# Substitutions in a nanobody against an XRE family regulator

The target is an XRE family transcriptional regulator from Bacillota.

Target sequence: MIFDFGYRLRELRENKDLTQTQVAKRLNLSKTTISGYENNIKTPSLDVLVKLSILYGVSSDYILGLENRKLLQIDGLTMNQEEILKMILGEFRSMNKKAPAADK

Starting nanobody, numbered sequentially along the chain: EVQLLESGGGEVQPGGSLRLSCAASGFIISNDWMSWYRQAPGKQREWVSEIVNGDYTFYAESVKGRFTISRDNAKNTLYLQMSSLRAEDTAVYYCAKQPGGPFSKSKIHWGQGTLVTVKP

Nothing here is measured in a lab: every structure and every effect on binding is a computed prediction.

## 1. W33V and F58E

Q: Do W33V and F58E together weaken or strengthen predicted binding?

A: They weaken it greatly. In the starting binder, W33 in CDR1 rests against target K16, L18, L55 and Y56, while F58 in CDR2 covers target I54 and L55. The mutant has no reliably predicted pose. Valine is probably too small to replace tryptophan, and glutamate brings charge to a greasy patch, but their shares of the loss cannot be separated.

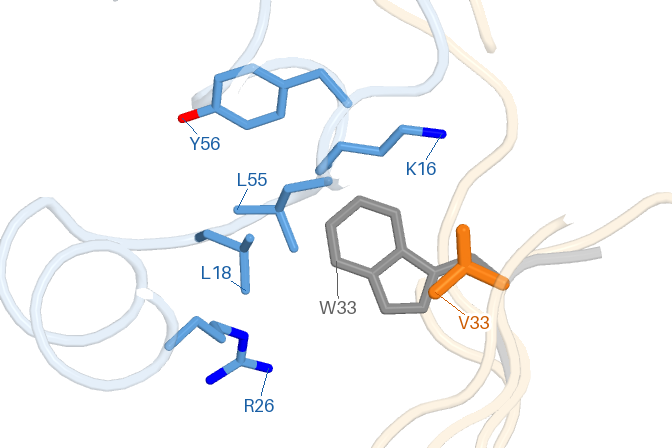
W33V, overlaid on the earlier pose, with the old side chain gray, the new one orange and target K16, L18, R26, L55 and Y56 blue. These views use one predicted model apiece and draw its polar contacts as dashes; only those that persist from model to model count as bonds in the text.

## 2. F58S

Q: Is F58S a gain-of-affinity substitution?

A: No, predicted affinity falls sharply below that of the starting design, and the binder can no longer be placed with confidence. A small, polar serine presumably cannot cover target I54 and L55 as the phenyl ring does.

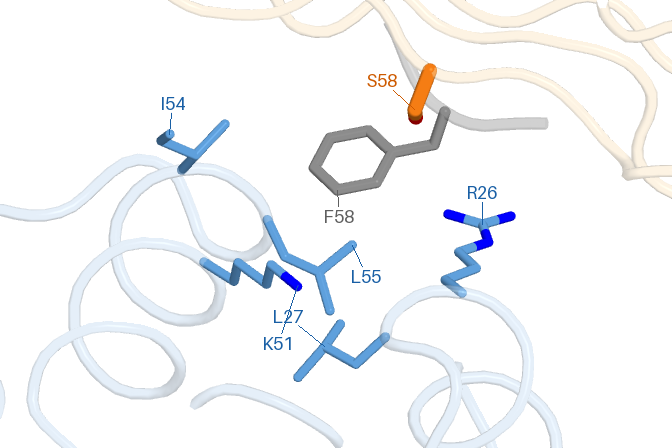
F58S beside target R26, L27, K51, I54 and L55.

## 3. W33V and F58Y

Q: What do W33V and F58Y do to the strength of the complex?

A: They make the modelled complex far weaker, and its arrangement becomes uncertain. Tyrosine keeps a ring for target I54 and L55, so it is tempting to blame the missing tryptophan. However, the added hydroxyl might also fit poorly, and this pair cannot tell us which matters. The starting design remains the best so far.

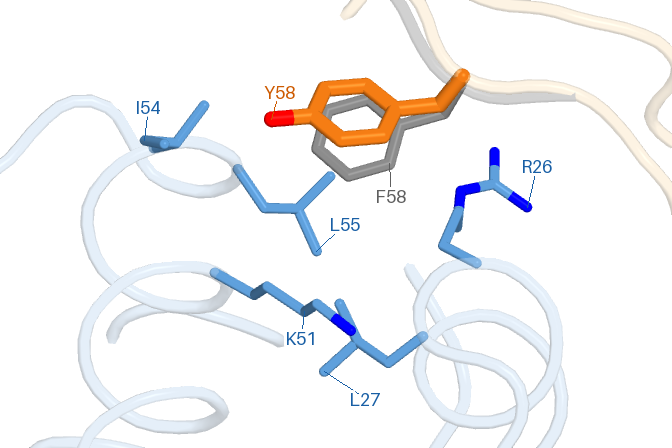
F58Y, overlaid on the earlier pose, with target R26, L27, K51, I54 and L55.

## 4. D32E, S104T and I108R

Q: Do D32E, S104T and I108R leave binding unchanged?

A: No, predicted binding goes up greatly. In CDR3, I108 only grazes target D17, whereas R108 forms a salt bridge with it and hydrogen bonds to the backbone of target K16 and D17. Arginine's long, positive side chain suits both an acid and backbone carbonyls.

Binder position 32 in CDR1 has no stable contact either way, and position 104 in CDR3 just brushes target N15 before and after. R108 is therefore the likeliest contributor, though this mutant does not isolate it. All three substitutions are carried forward.

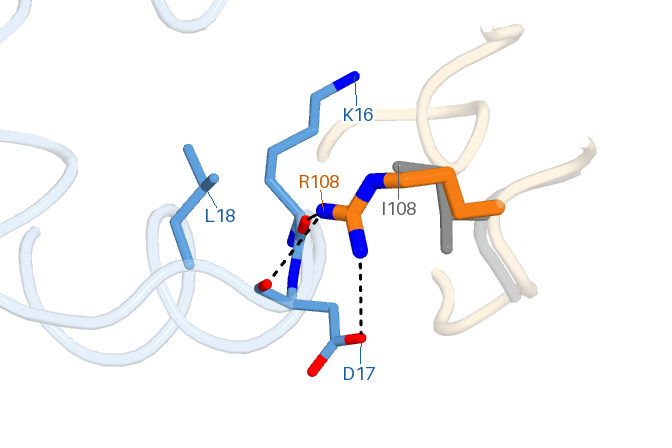
I108R beside target K16, D17 and L18.

## 5. Q98R, T104S and R108I

Q: Do Q98R, T104S and R108I cost us anything in binding?

A: Yes, much predicted binding is lost against the best design so far. R108I gives up the salt bridge to target D17, while S104 still skims target N15. In CDR3, R98 takes over the hydrogen bonds to the target K16 and D17 backbone and leans on target L18. It also puts positive charge near target R26, which Q98 only lightly touches.

Binder W47 loses its contact with target K25, as does binder F103 with target V58. Repulsion and the missing salt bridge may both contribute.

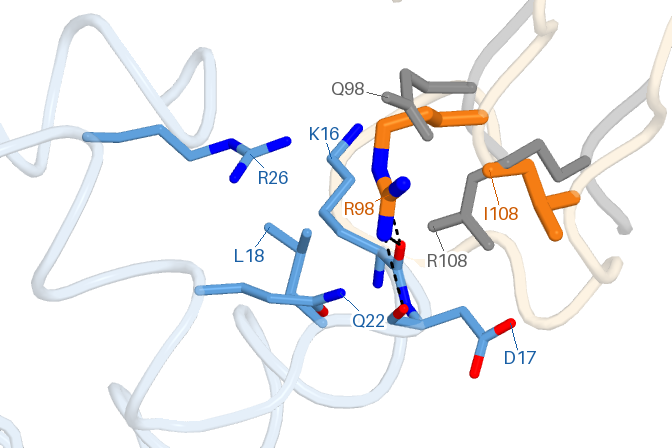
Q98R and R108I with target K16, D17, L18, Q22 and R26.

## 6. V52F, P99D and F103M

Q: Pick the word for predicted binding with V52F, P99D and F103M: stronger or weaker?

A: Weaker, by a wide margin, with no dependable pose. Beforehand, V52 in CDR2 touches target I54. In CDR3, P99 lies against target K16 and makes a backbone hydrogen bond to it, while F103 meets target V58 and Y62. Crowding at binder position 52 or the loss of proline's rigidity could be responsible, but neither is tested alone.

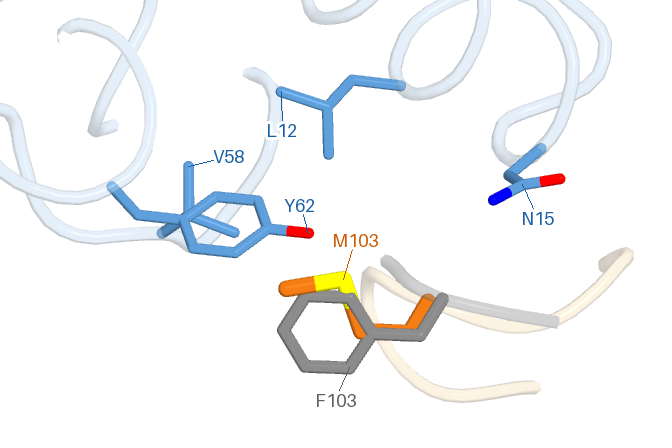
F103M near target L12, N15, V58 and Y62.

## 7. Y56I

Q: Does Y56I in the binder weaken or strengthen binding?

A: It is predicted to weaken it greatly. Both tyrosine and isoleucine at this CDR2 position sit against target I54, so the contacts do not explain the drop. The flat ring may offer a fit that a branched side chain cannot.

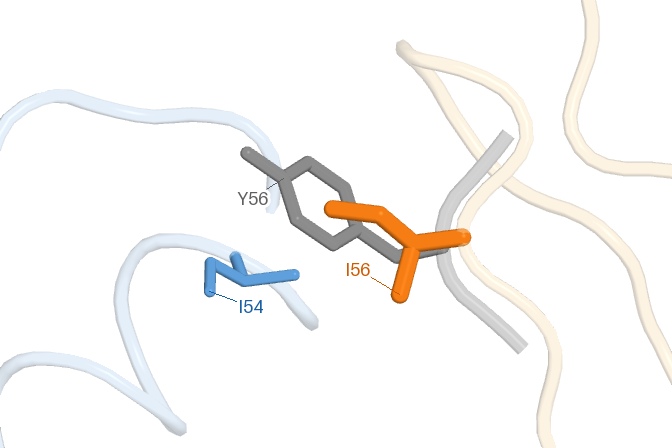
Binder Y56I beside target I54.

## 8. F58R, F103L and R108I

Q: Do F58R, F103L and R108I add up to a gain in affinity?

A: No, computed affinity drops steeply, and no trustworthy pose emerges. The binder gives up one ring on target I54 and L55, another on target V58 and Y62, and its salt bridge to target D17. Arginine seems a poor match for the first of those patches, although any of the three substitutions could hurt.

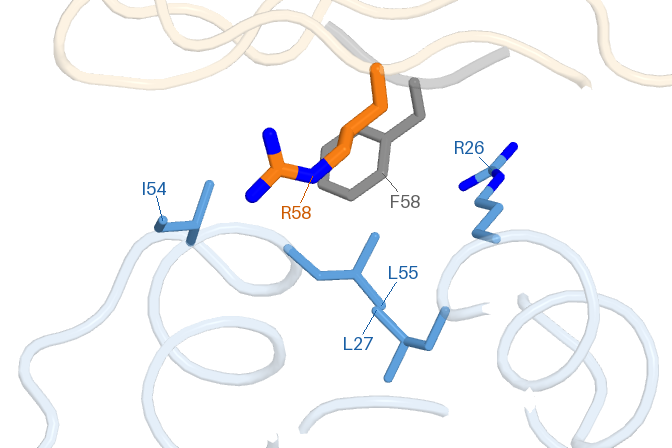
F58R with target R26, L27, I54 and L55.

## 9. G100R and G101Y

Q: What do G100R and G101Y do to the strength of the complex?

A: They weaken it severely in the prediction, leaving the binder's placement unclear. Both CDR3 glycines make only glancing contact with target K16, but that need not mean there is room to fill. Glycine may allow a turn that larger residues disturb, and arginine could repel the target lysine.

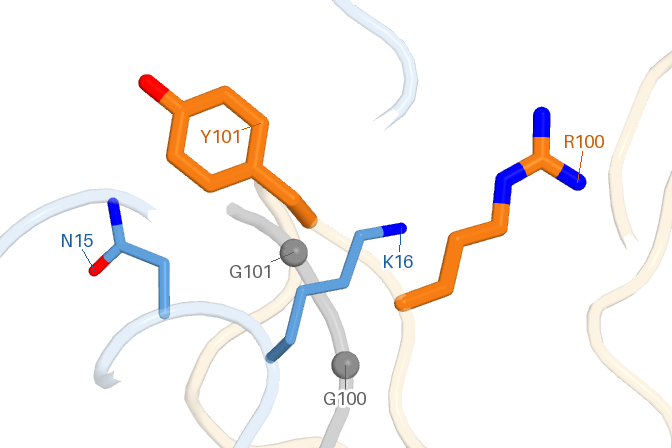
G100R and G101Y near target N15 and K16.

## 10. P102N and K105H

Q: Do P102N and K105H leave binding unchanged?

A: Yes, predicted binding is about the same, and the mutant is not kept. Binder P102 makes a backbone hydrogen bond to target N15 and rests on target V58, while binder K105 grazes target N15. Neither replacement holds a stable contact.

Binder F103 also leaves target V58 and Y62, while binder W33 gains contact with target Y56. Either that gain compensates, or these CDR3 contacts contribute little.

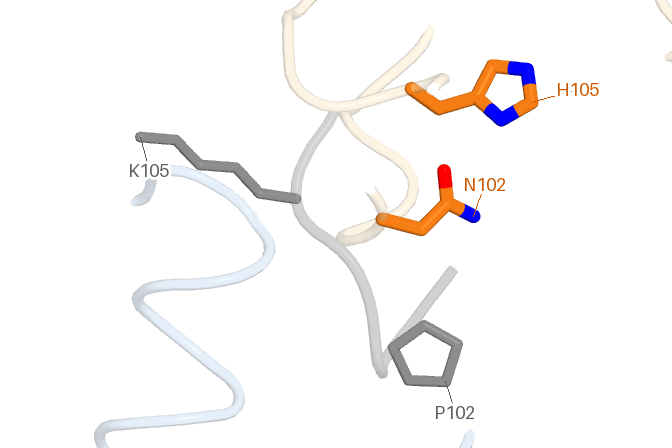
P102N and K105H, with the old binder overlaid on the new pose and no target residue close enough to draw.

## 11. F58M

Q: Does F58M cost us anything in binding?

A: Yes, predicted binding declines. Methionine keeps contact with target L55 but trades target I54 for R26. The loss is milder than with serine, which suggests that hydrophobic bulk does part of the job here and the phenyl ring does it better.

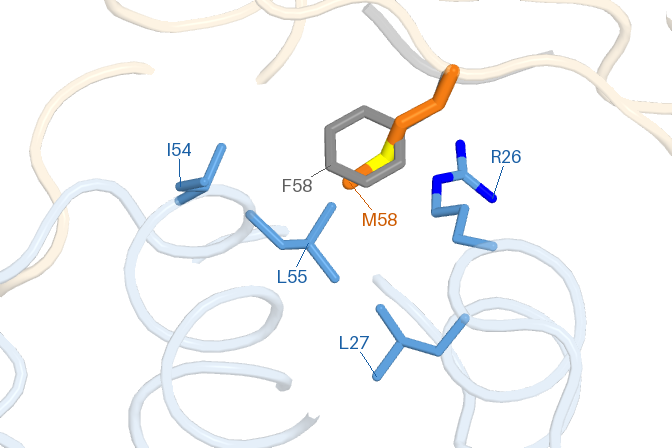
F58M beside target R26, L27, I54 and L55.

## 12. W33E, Q98Y and F103N

Q: Is binding with W33E, Q98Y and F103N expected to be stronger or weaker?

A: Far weaker, and the predicted pose is unreliable. Polar side chains replace binder W33, which covers target K16, L18 and L55, and binder F103, which meets target V58 and Y62. Q98Y adds bulk near target R26. Putting a charge against the two leucines is a plausible cause, though it is not isolated.

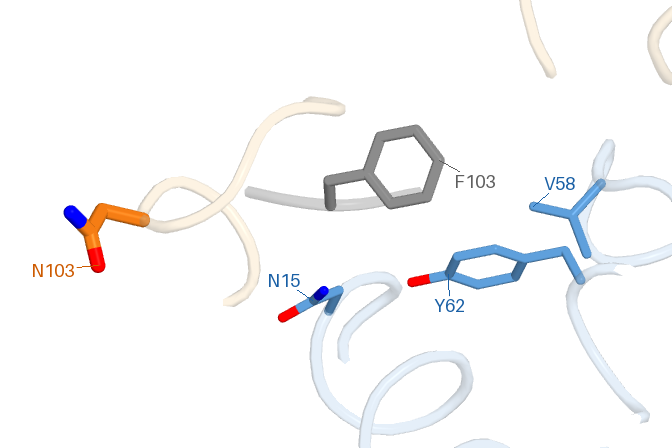
F103N, overlaid on the earlier pose, with target N15, V58 and Y62.

## 13. I28T and N53R

Q: Do I28T and N53R weaken or strengthen binding?

A: They strengthen predicted binding, and this mutant replaces mutant 4 as the best design so far. Neither binder position 28 in CDR1 nor 53 in CDR2 touches the target consistently before or after, so the contacts leave the gain unexplained. An indirect effect on loop shape is possible.

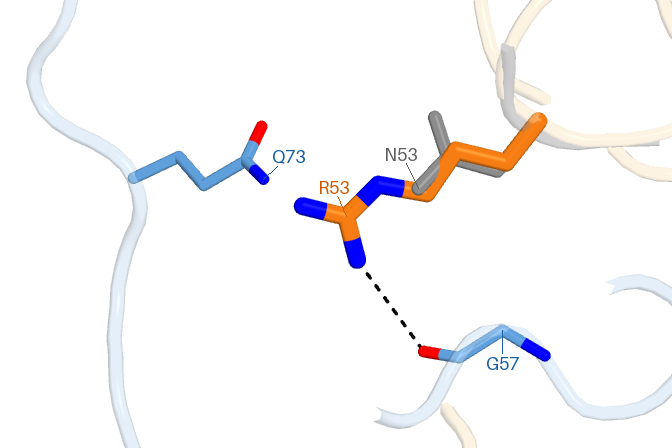
N53R near target G57 and Q73.

## 14. V52L, R53I and K105D

Q: Is the combination of V52L, R53I and K105D a gain in affinity?

A: No, predicted affinity is much reduced, and the binder finds no convincing pose. V52L enlarges the side chain facing target I54, R53I removes the newly acquired arginine, and K105D reverses a charge beside target N15. Both mutants that enlarge binder V52 fare badly, hinting at limited space, but each carries other substitutions.

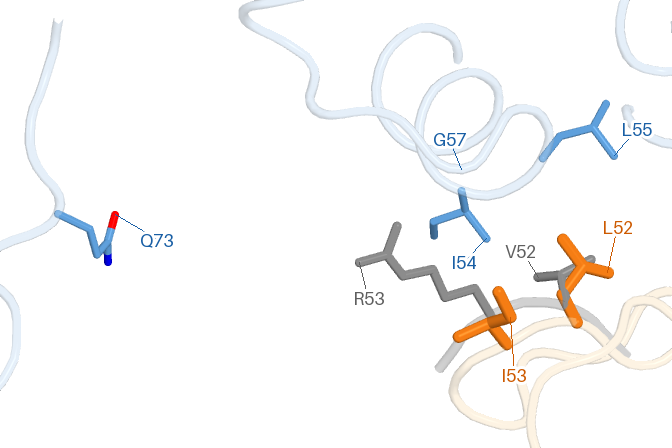
V52L and R53I with target I54, L55, G57 and Q73.

## 15. R108I

Q: What does R108I alone do to the strength of the complex?

A: It greatly weakens the predicted complex. The salt bridge to target D17 and the hydrogen bonds to the target K16 and D17 backbone vanish, leaving only a faint touch on D17. Isoleucine's side chain can make neither interaction. This isolates the value of binder R108 and supports its proposed role in mutant 4.

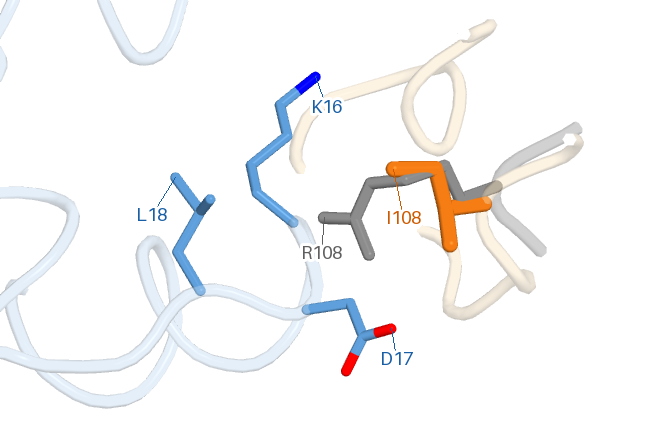
R108I beside target K16, D17 and L18.

## 16. E50D

Q: Does E50D leave binding unchanged?

A: No, predicted binding goes up, and the substitution is kept. The binder's framework residue E50 both presses against target R26 and forms a salt bridge with it. Aspartate, one methylene shorter, keeps the bridge without the packing. It may hold the charge at a more comfortable distance, though the contacts alone do not establish why it helps.

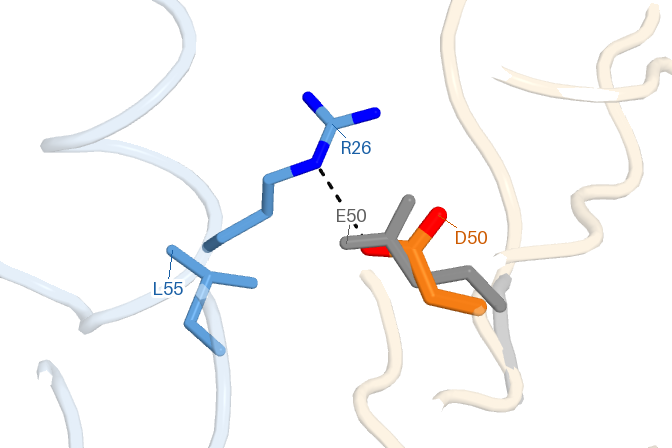
E50D with target R26 and L55.

## The resulting design

Mutant 16 is the best overall and is predicted to bind far better than the start. It carries I28T, D32E, E50D, N53R, S104T and I108R.

Final sequence: EVQLLESGGGEVQPGGSLRLSCAASGFTISNEWMSWYRQAPGKQREWVSDIVRGDYTFYAESVKGRFTISRDNAKNTLYLQMSSLRAEDTAVYYCAKQPGGPFTKSKRHWGQGTLVTVKP

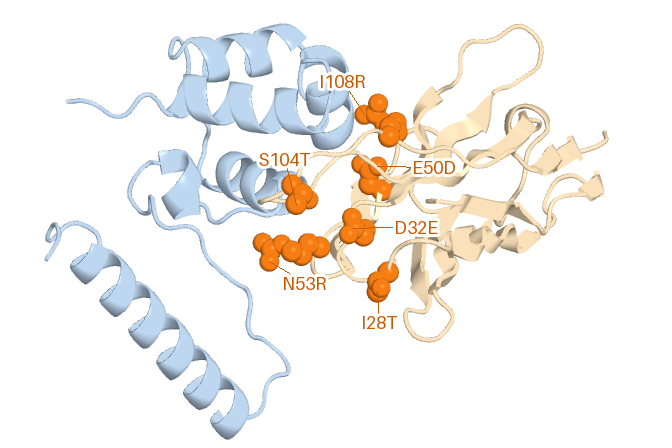
The whole final complex, with the target pale blue, the binder pale orange and side chains that differ from the start as orange spheres.

## What this target wants from a binder

The predictions favor aromatic and hydrophobic cover for target L18, I54 and L55, supplied by binder W33, V52, Y56 and F58. Single substitutions support keeping the rings at binder positions 56 and 58, while the case for W33 and V52 rests on their contacts and on combined mutants.

They also favor complementary charges: arginine at binder position 108 for target D17 and the adjacent backbone, and aspartate over glutamate at binder position 50 for target R26. The binder's framework residues Y37 and W47 engage that same target arginine but are never varied. Binder T28 and R53 help as a pair, and in the final model R53 hydrogen bonds to target Q73.

In CDR3, P99 keeps its hold on target K16, whereas P102 and K105 tolerate at least one joint replacement, and the contacts of P102 and F103 are absent from the final model. The predictions argue against losing binder R108 or putting small or charged residues on the hydrophobic patch. Less certainly, they disfavor bulky replacements for binder G100 and G101, and positive charge beside target R26.